The target was a bacterial histidine kinase, or possibly a single domain of one. Its binding site lay mainly along one helix, flanked by a loop and part of a second helix.

Target sequence: MSINAPILLFEPDSAVRASLKFSLELEAFNVVLAENGDGDPAVAACLVIDQRFREGDGLAFLADLRSSGCATPAILLATNPTRRLRERALAAGAVLVEKPLLGNALSQALRAILGRAEAA

Starting minibinder, 76 residues: SVRELIDFVLSLDLSEREKEKFFRHVAEYVREEDRAKGGRLTDRDIERIILQFLITLMMNKPYLADAIKAMIRKYQ

A model of the two together, with the target as the first chain:
Amino acid sequence: MSINAPILLFEPDSAVRASLKFSLELEAFNVVLAENGDGDPAVAACLVIDQRFREGDGLAFLADLRSSGCATPAILLATNPTRRLRERALAAGAVLVEKPLLGNALSQALRAILGRAEAA
Amino acid sequence: SVRELIDFVLSLDLSEREKEKFFRHVAEYVREEDRAKGGRLTDRDIERIILQFLITLMMNKPYLADAIKAMIRKYQ
Repeated sequence: MSINAPILLFEPDSAVRASLKFSLELEAFNVVLAENGDGDPAVAACLVIDQRFREGDGLAFLADLRSSGCATPAILLATNPTRRLRERALAAGAVLVEKPLLGNALSQALRAILGRAEAA
Repeated sequence: SVRELIDFVLSLDLSEREKEKFFRHVAEYVREEDRAKGGRLTDRDIERIILQFLITLMMNKPYLADAIKAMIRKYQ
């Protein structure tokens, strides 16, 4: 993983997507809007995937990436996640962050992932 | 109103540079959405956009959360 590798954001709601880019860039994260295929998941620092992405199954999208060899750390964003969704996210190794993003949970998860990668 | 939300953002305990960035990103997104919708954005659409940007601002600025939540409730 390279220094300053981007965070790829897969968020289908355009207003949420634009506002998240703004907020994360205020914290000096390098964010690429990836919902239309921009950016390379294999070399990204982290994938931030909304569960509603790709017809409402962001974890299935992550599984497709994993099946083609992508090992990039992933965060799943979800509103009111069910117990089954929590279990699926855990099994997939994705960090679950609940929406609405009213606190620093997303930035904390990102810093933990990026700090872990740096230490390795 | 849009004017009320603009004045609210200007009143927040943010640096002038942070306020400029807020409005620049909002304006860029509004222009993109207006173009995509053929110039049909309403003031209510713009209000919703500003409120969404305020929601994500709380990620960086938790000390603003009470004020921002109060403004969000006013527009529900």

From the binder's second helix, Phe22 and His25 met the target's own Phe22, while Tyr29 and Glu33 hydrogen-bonded to target Ser14. The binder's third helix and following loop contributed Gln52, Phe53, Thr56, Leu57, Met59 and Asn60.

All structures and outcomes here were computed, so they are plausible predictions that no experiment has checked. Each mutant was built on and compared with the reference, meaning the best design up to that point.

## Mutant 1: F53L

F53L gave a large predicted loss. The binder's Phe53 had rested against target Ala18, Ser19 and Phe22, and with leucine the binder could not be placed reliably. Leucine is also hydrophobic, so the ring's size or flat shape probably mattered.

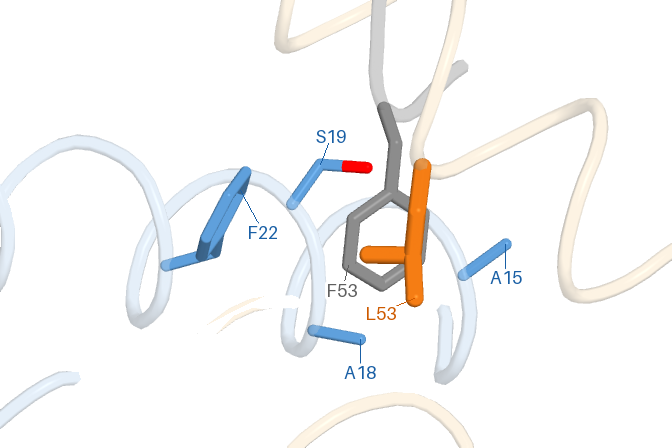
F53L, with the old side chain in gray, the new one in orange, and target Ala15, Ala18, Ser19 and Phe22 in blue. Here and below, any dashes link polar atoms that lie close in one sampled model; the discussion ignores those that don't recur across predictions.

## Mutant 2: Y29Q, F53R, I55Y

Together, Y29Q, F53R and I55Y were predicted to impair binding severely. Binder Tyr29 had hydrogen-bonded to target Ser14 and the Ala15 backbone, whereas Ile55 had only grazed target Leu101 and Leu102. No dependable complex emerged. Putting a charge in the largely nonpolar site of Phe53 was one plausible cause.

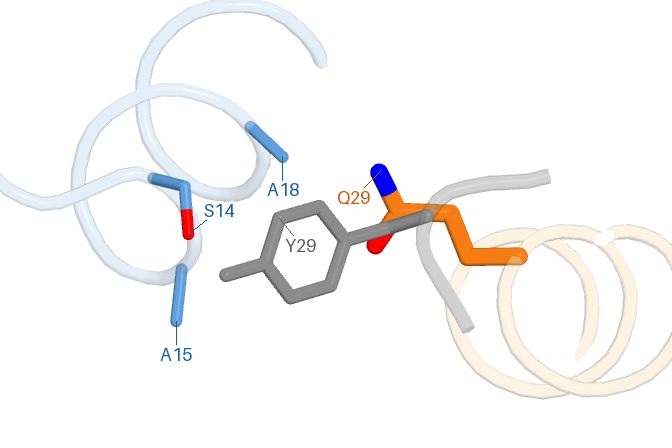
Y29Q beside target Ser14, Ala15 and Ala18.

## Mutant 3: F22W, I55F, M59Y

With F22W, I55F and M59Y, the modelled interface deteriorated sharply. Binder Phe22 had touched target Phe22, and Met59 had lain against target Leu101 and Leu106. All three replacements were bulkier and may have crowded the interface, but the binder's position was too uncertain to tell.

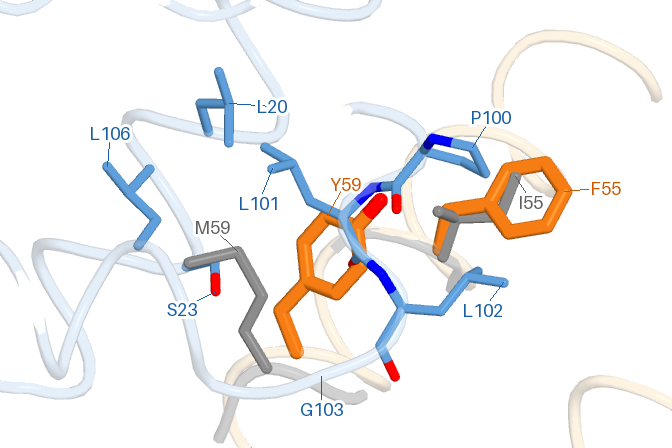
M59Y and I55F overlaid on the reference pose, near target Leu101, Leu102 and Leu106.

## Mutant 4: Q52Y, F53L, M59I

Combining Q52Y, F53L and M59I brought a large predicted loss and no credible binding geometry. Binder Gln52 had hydrogen-bonded to target Ser19, and the flexible Met59 gave way to a shorter, branched residue. F53L had been damaging alone, so little could be inferred about the other two mutations.

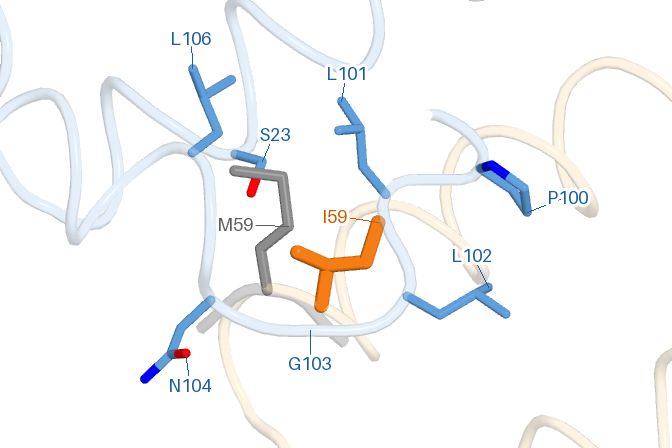
M59I overlaid on the reference pose, near target Ser23, Leu101 and Leu106.

## Mutant 5: K21R, F53N, L57F

K21R, F53N and L57F were predicted to weaken binding greatly, leaving the binder's placement unresolved. Its Lys21 had been peripheral, but Phe53 and Leu57 had both contacted target Phe22. A small, polar asparagine would probably cover that ring poorly, although its effect was not isolated.

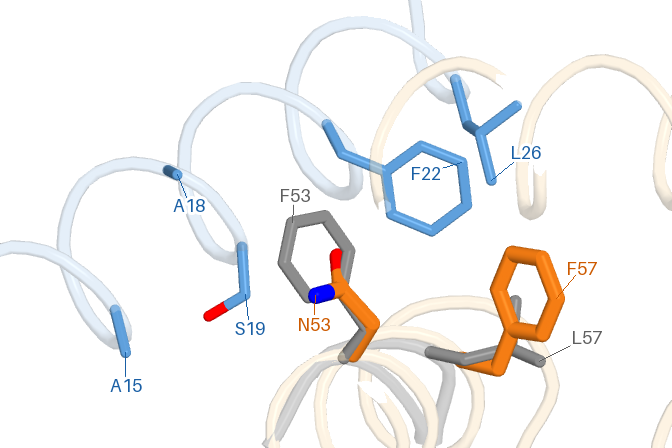
F53N and L57F overlaid on the reference pose, near target Ala18, Ser19, Phe22 and Leu26.

## Mutant 6: N60P

N60P gave a large predicted gain. In the loop after the binder's third helix, Asn60 had hydrogen-bonded to target Ser23 and Glu27. Proline gave up those bonds and nestled against target Ser23, Leu26 and Glu27. Target Ser23 acquired new hydrogen bonds with binder Thr56 and the Leu57 backbone, and binder Met58 reached target Leu102. The rigid ring may have settled the end of the helix into a closer fit. This mutant became the reference.

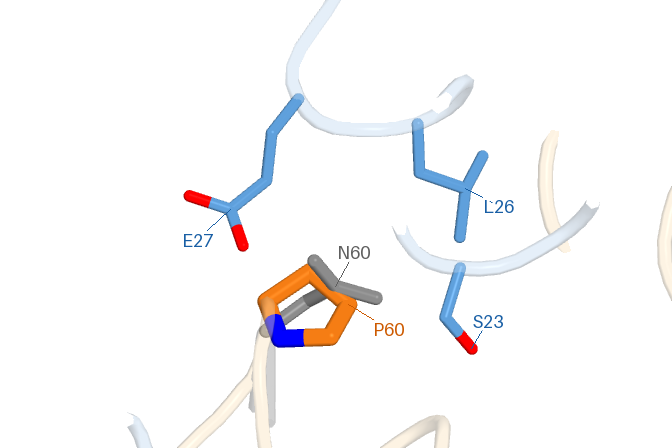
N60P beside target Ser23, Leu26 and Glu27.

## Mutant 7: K21R, T56S, L57R

K21R, T56S and L57R made the modelled interface far worse. Binder Thr56 had contacted target Ser19, Leu20 and Ser23, and the Leu57 backbone had bonded to that same Ser23. The binder now sat differently, with no mutated residue keeping a consistent contact. Lost nonpolar surface on the third helix may have contributed.

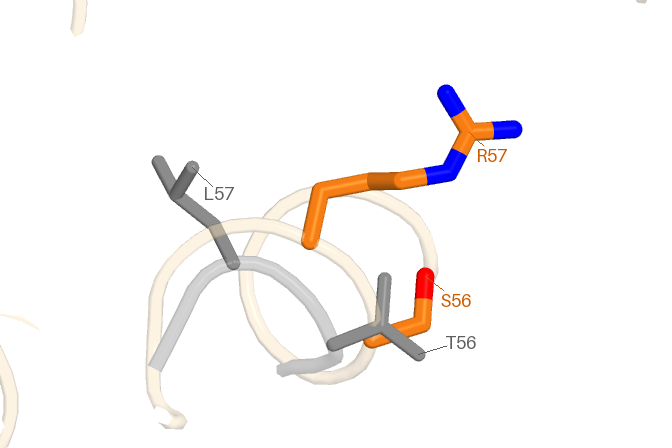
T56S and L57R, with the reference binder superimposed on the mutant.

## Mutant 8: K21E, E33K, I55P

For K21E, E33K and I55P, the prediction was a large loss, with no trustworthy arrangement of the complex. All three positions had only brushed the target in the reference, so lost contacts explained little. Proline within the third helix could have distorted it, and binder Glu21 could have repelled target Glu25.

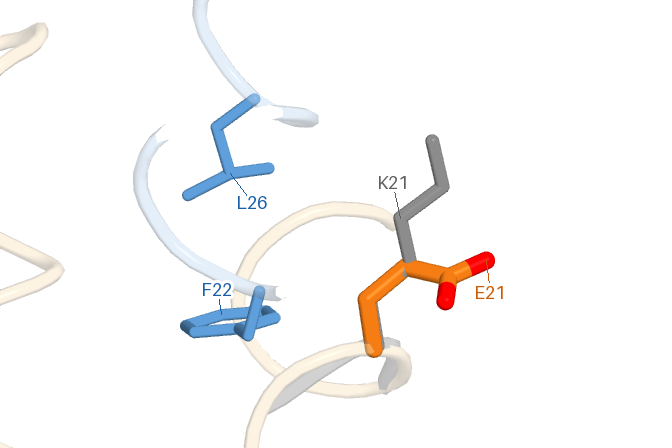
K21E overlaid on the reference pose, near target Phe22 and Leu26.

## Mutant 9: L57S

L57S alone was predicted to impair binding severely. Binder Leu57 had bonded to target Ser23 through its backbone, which serine could also do, yet the mutant could not be positioned with any certainty. The leucine side chain may therefore have supported the binder's fold or its seating on the target.

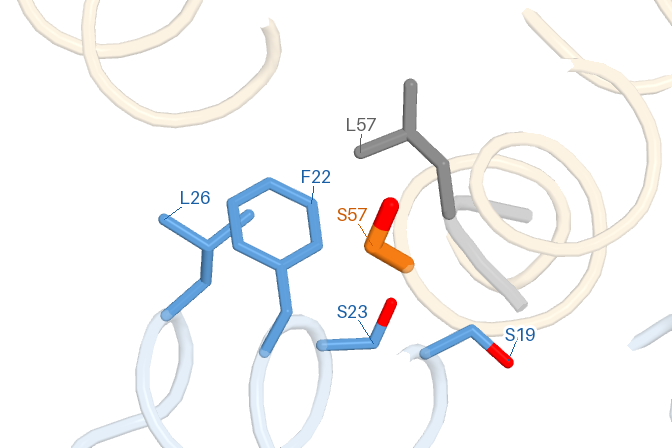
L57S overlaid on the reference pose, near target Ser19, Phe22, Ser23 and Leu26.

## Mutant 10: H25D, Y29V, T56Y

With H25D, Y29V and T56Y, the modelled interface improved. Binder Tyr56 kept threonine's packing against target Ser19 and Leu20 and its backbone bond to Ser23, and extended to Val16 and Leu101. Val29 retained only the contact with target Ala18. Asp25 still touched target Phe22, though close to the like charge of target Glu25, which now formed a salt bridge with binder Lys21.

Hydrogen bonds were lost at binder positions 29, 52, 56 and 57. Broader hydrophobic coverage and the salt bridge may have outweighed them, but no single mutation could be credited. All three joined N60P in the reference.

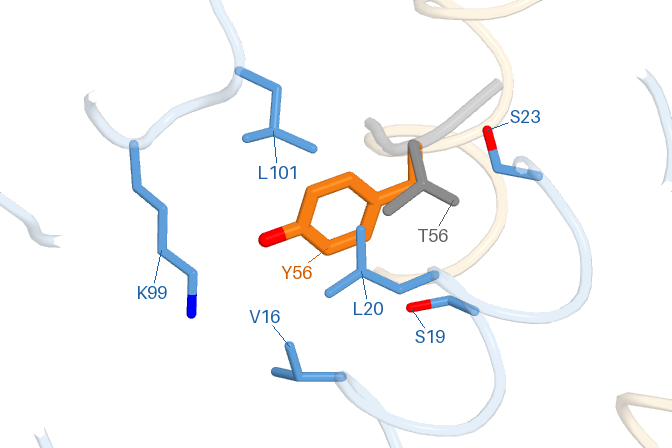
T56Y among target Val16, Ser19, Leu20, Ser23, Lys99 and Leu101.

## Mutant 11: F22M

F22M left predicted binding essentially unchanged and was not kept. Methionine preserved the contact with target Phe22, while binder Asp25 lost touch with that ring and Val29 picked up target Ala15. An aromatic side chain thus seemed unnecessary at this binder position.

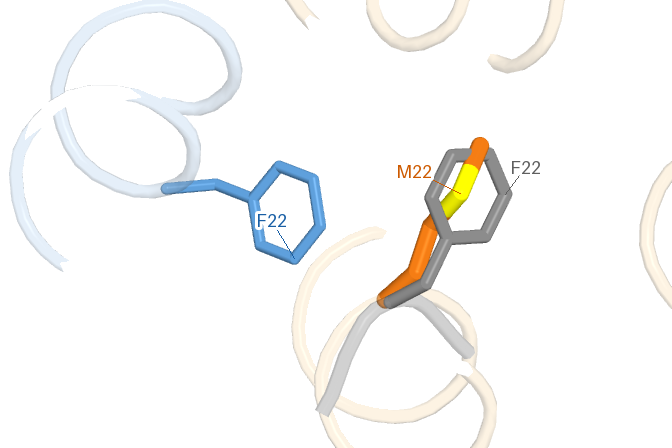
The binder's F22M beside target Phe22.

## Mutant 12: L57S

In the Tyr56 background, L57S produced a large predicted loss. Serine still touched target Phe22, as leucine had, and also met Ser23. However, binder Met59 lost its contacts with target Ser23, Leu24 and Leu106, which new contacts by Val29 and Tyr56 apparently did not offset. Leu57 may have helped hold the end of the third helix in place.

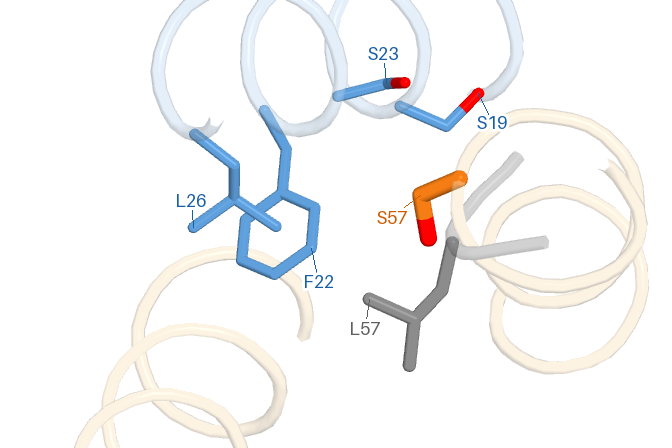
L57S beside target Ser19, Phe22, Ser23 and Leu26.

## Mutant 13: E18K

E18K was predicted to be neutral. Binder Glu18 had only skimmed target Phe22 and Leu26, whereas lysine leaned on Leu26. Charge seemed to matter little at this edge of the interface, and the reference stayed as it was.

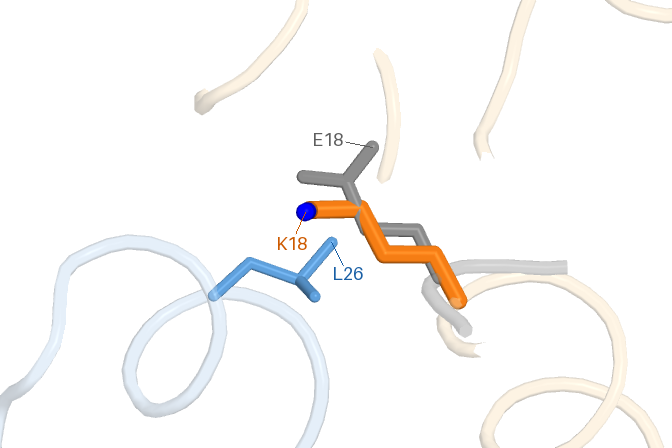
E18K beside target Leu26.

## Mutant 14: K21I, V29H, F53V

Under K21I, V29H and F53V, the modelled interface deteriorated greatly. The binder shifted, and none of the three new residues held a lasting target contact. Isoleucine could not form the salt bridge to target Glu25, histidine added bulk by target Ala18, and valine lacked the ring of Phe53. Any of these could have contributed.

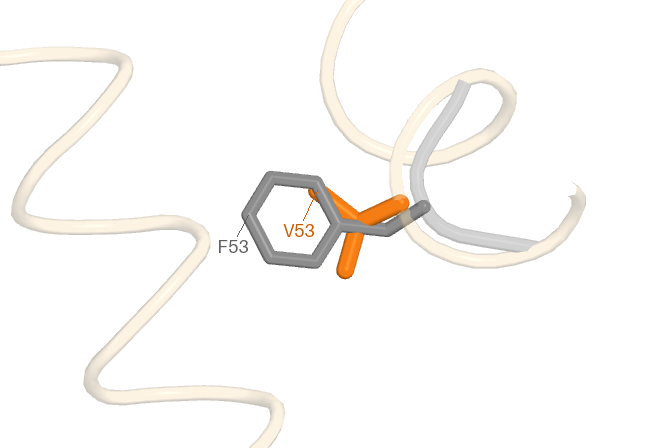
F53V, with the reference binder superimposed on the mutant.

## Mutant 15: Q52F

Q52F resulted in a predicted loss. Binder Gln52 had lain against target Ala15 and Val16. Those nonpolar neighbours might seem to suit phenylalanine, but the binder adopted another pose in which the ring found no regular partner. A rigid ring may have fitted less well than the slender, flexible glutamine.

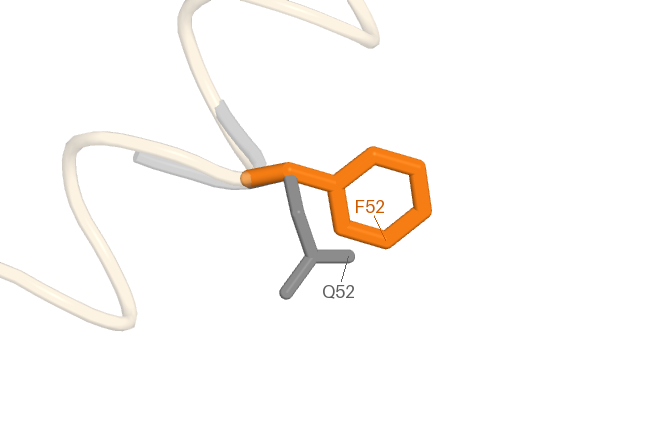
Q52F, with the reference binder superimposed on the mutant.

## Mutant 16: E18W

E18W made no appreciable difference to predicted binding and was not carried forward. Unlike the marginal glutamate, tryptophan spread over target Phe22, Glu25 and Leu26. Meanwhile, binder Lys21 lost packing against target Glu25, as did Asp25 and Leu57 against target Phe22, so the changes may have cancelled out.

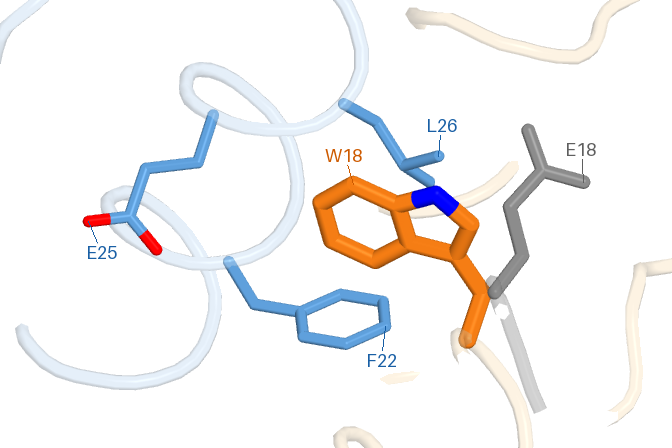
E18W beside target Phe22, Glu25 and Leu26.

## The best design

Mutant 10, carrying H25D, Y29V, T56Y and N60P, ranked highest. Its interface was modelled with confidence and represented a large predicted gain over the start.

Final sequence: SVRELIDFVLSLDLSEREKEKFFRDVAEVVREEDRAKGGRLTDRDIERIILQFLIYLMMPKPYLADAIKAMIRKYQ

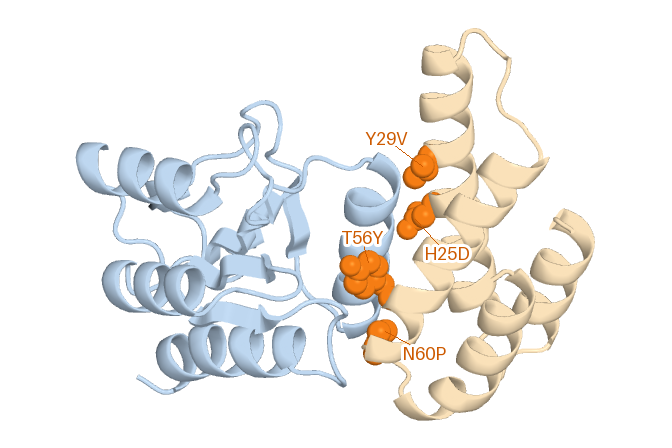
The final complex, with the target in pale blue, the binder in pale orange and side chains that differ from the start as orange spheres.

## What the target wanted

The predictions favored a largely hydrophobic face on the binder's third helix: aromatic Phe53 over target Ala18, Ser19 and Phe22, leucine at 57, and Met59 reaching target Leu106. Proline at 60, against target Ser23, Leu26 and Glu27, was the only gain traced to one mutation. Tyr56, spanning target Val16, Leu20 and Leu101, was favored as a set with Asp25 and Val29.

On the binder's second helix, the best model paired Lys21 with target Glu25 and Glu33 with target Ser14, though neither position was tested alone. Binder position 22 accepted phenylalanine or methionine, and position 18 tolerated either charge or a large ring.

The predictions argued most directly against leucine at 53, serine at 57 and phenylalanine at 52. Combined mutants gave less certain warnings against small or polar residues at 53, arginine at 57, and proline or aromatic residues at 55.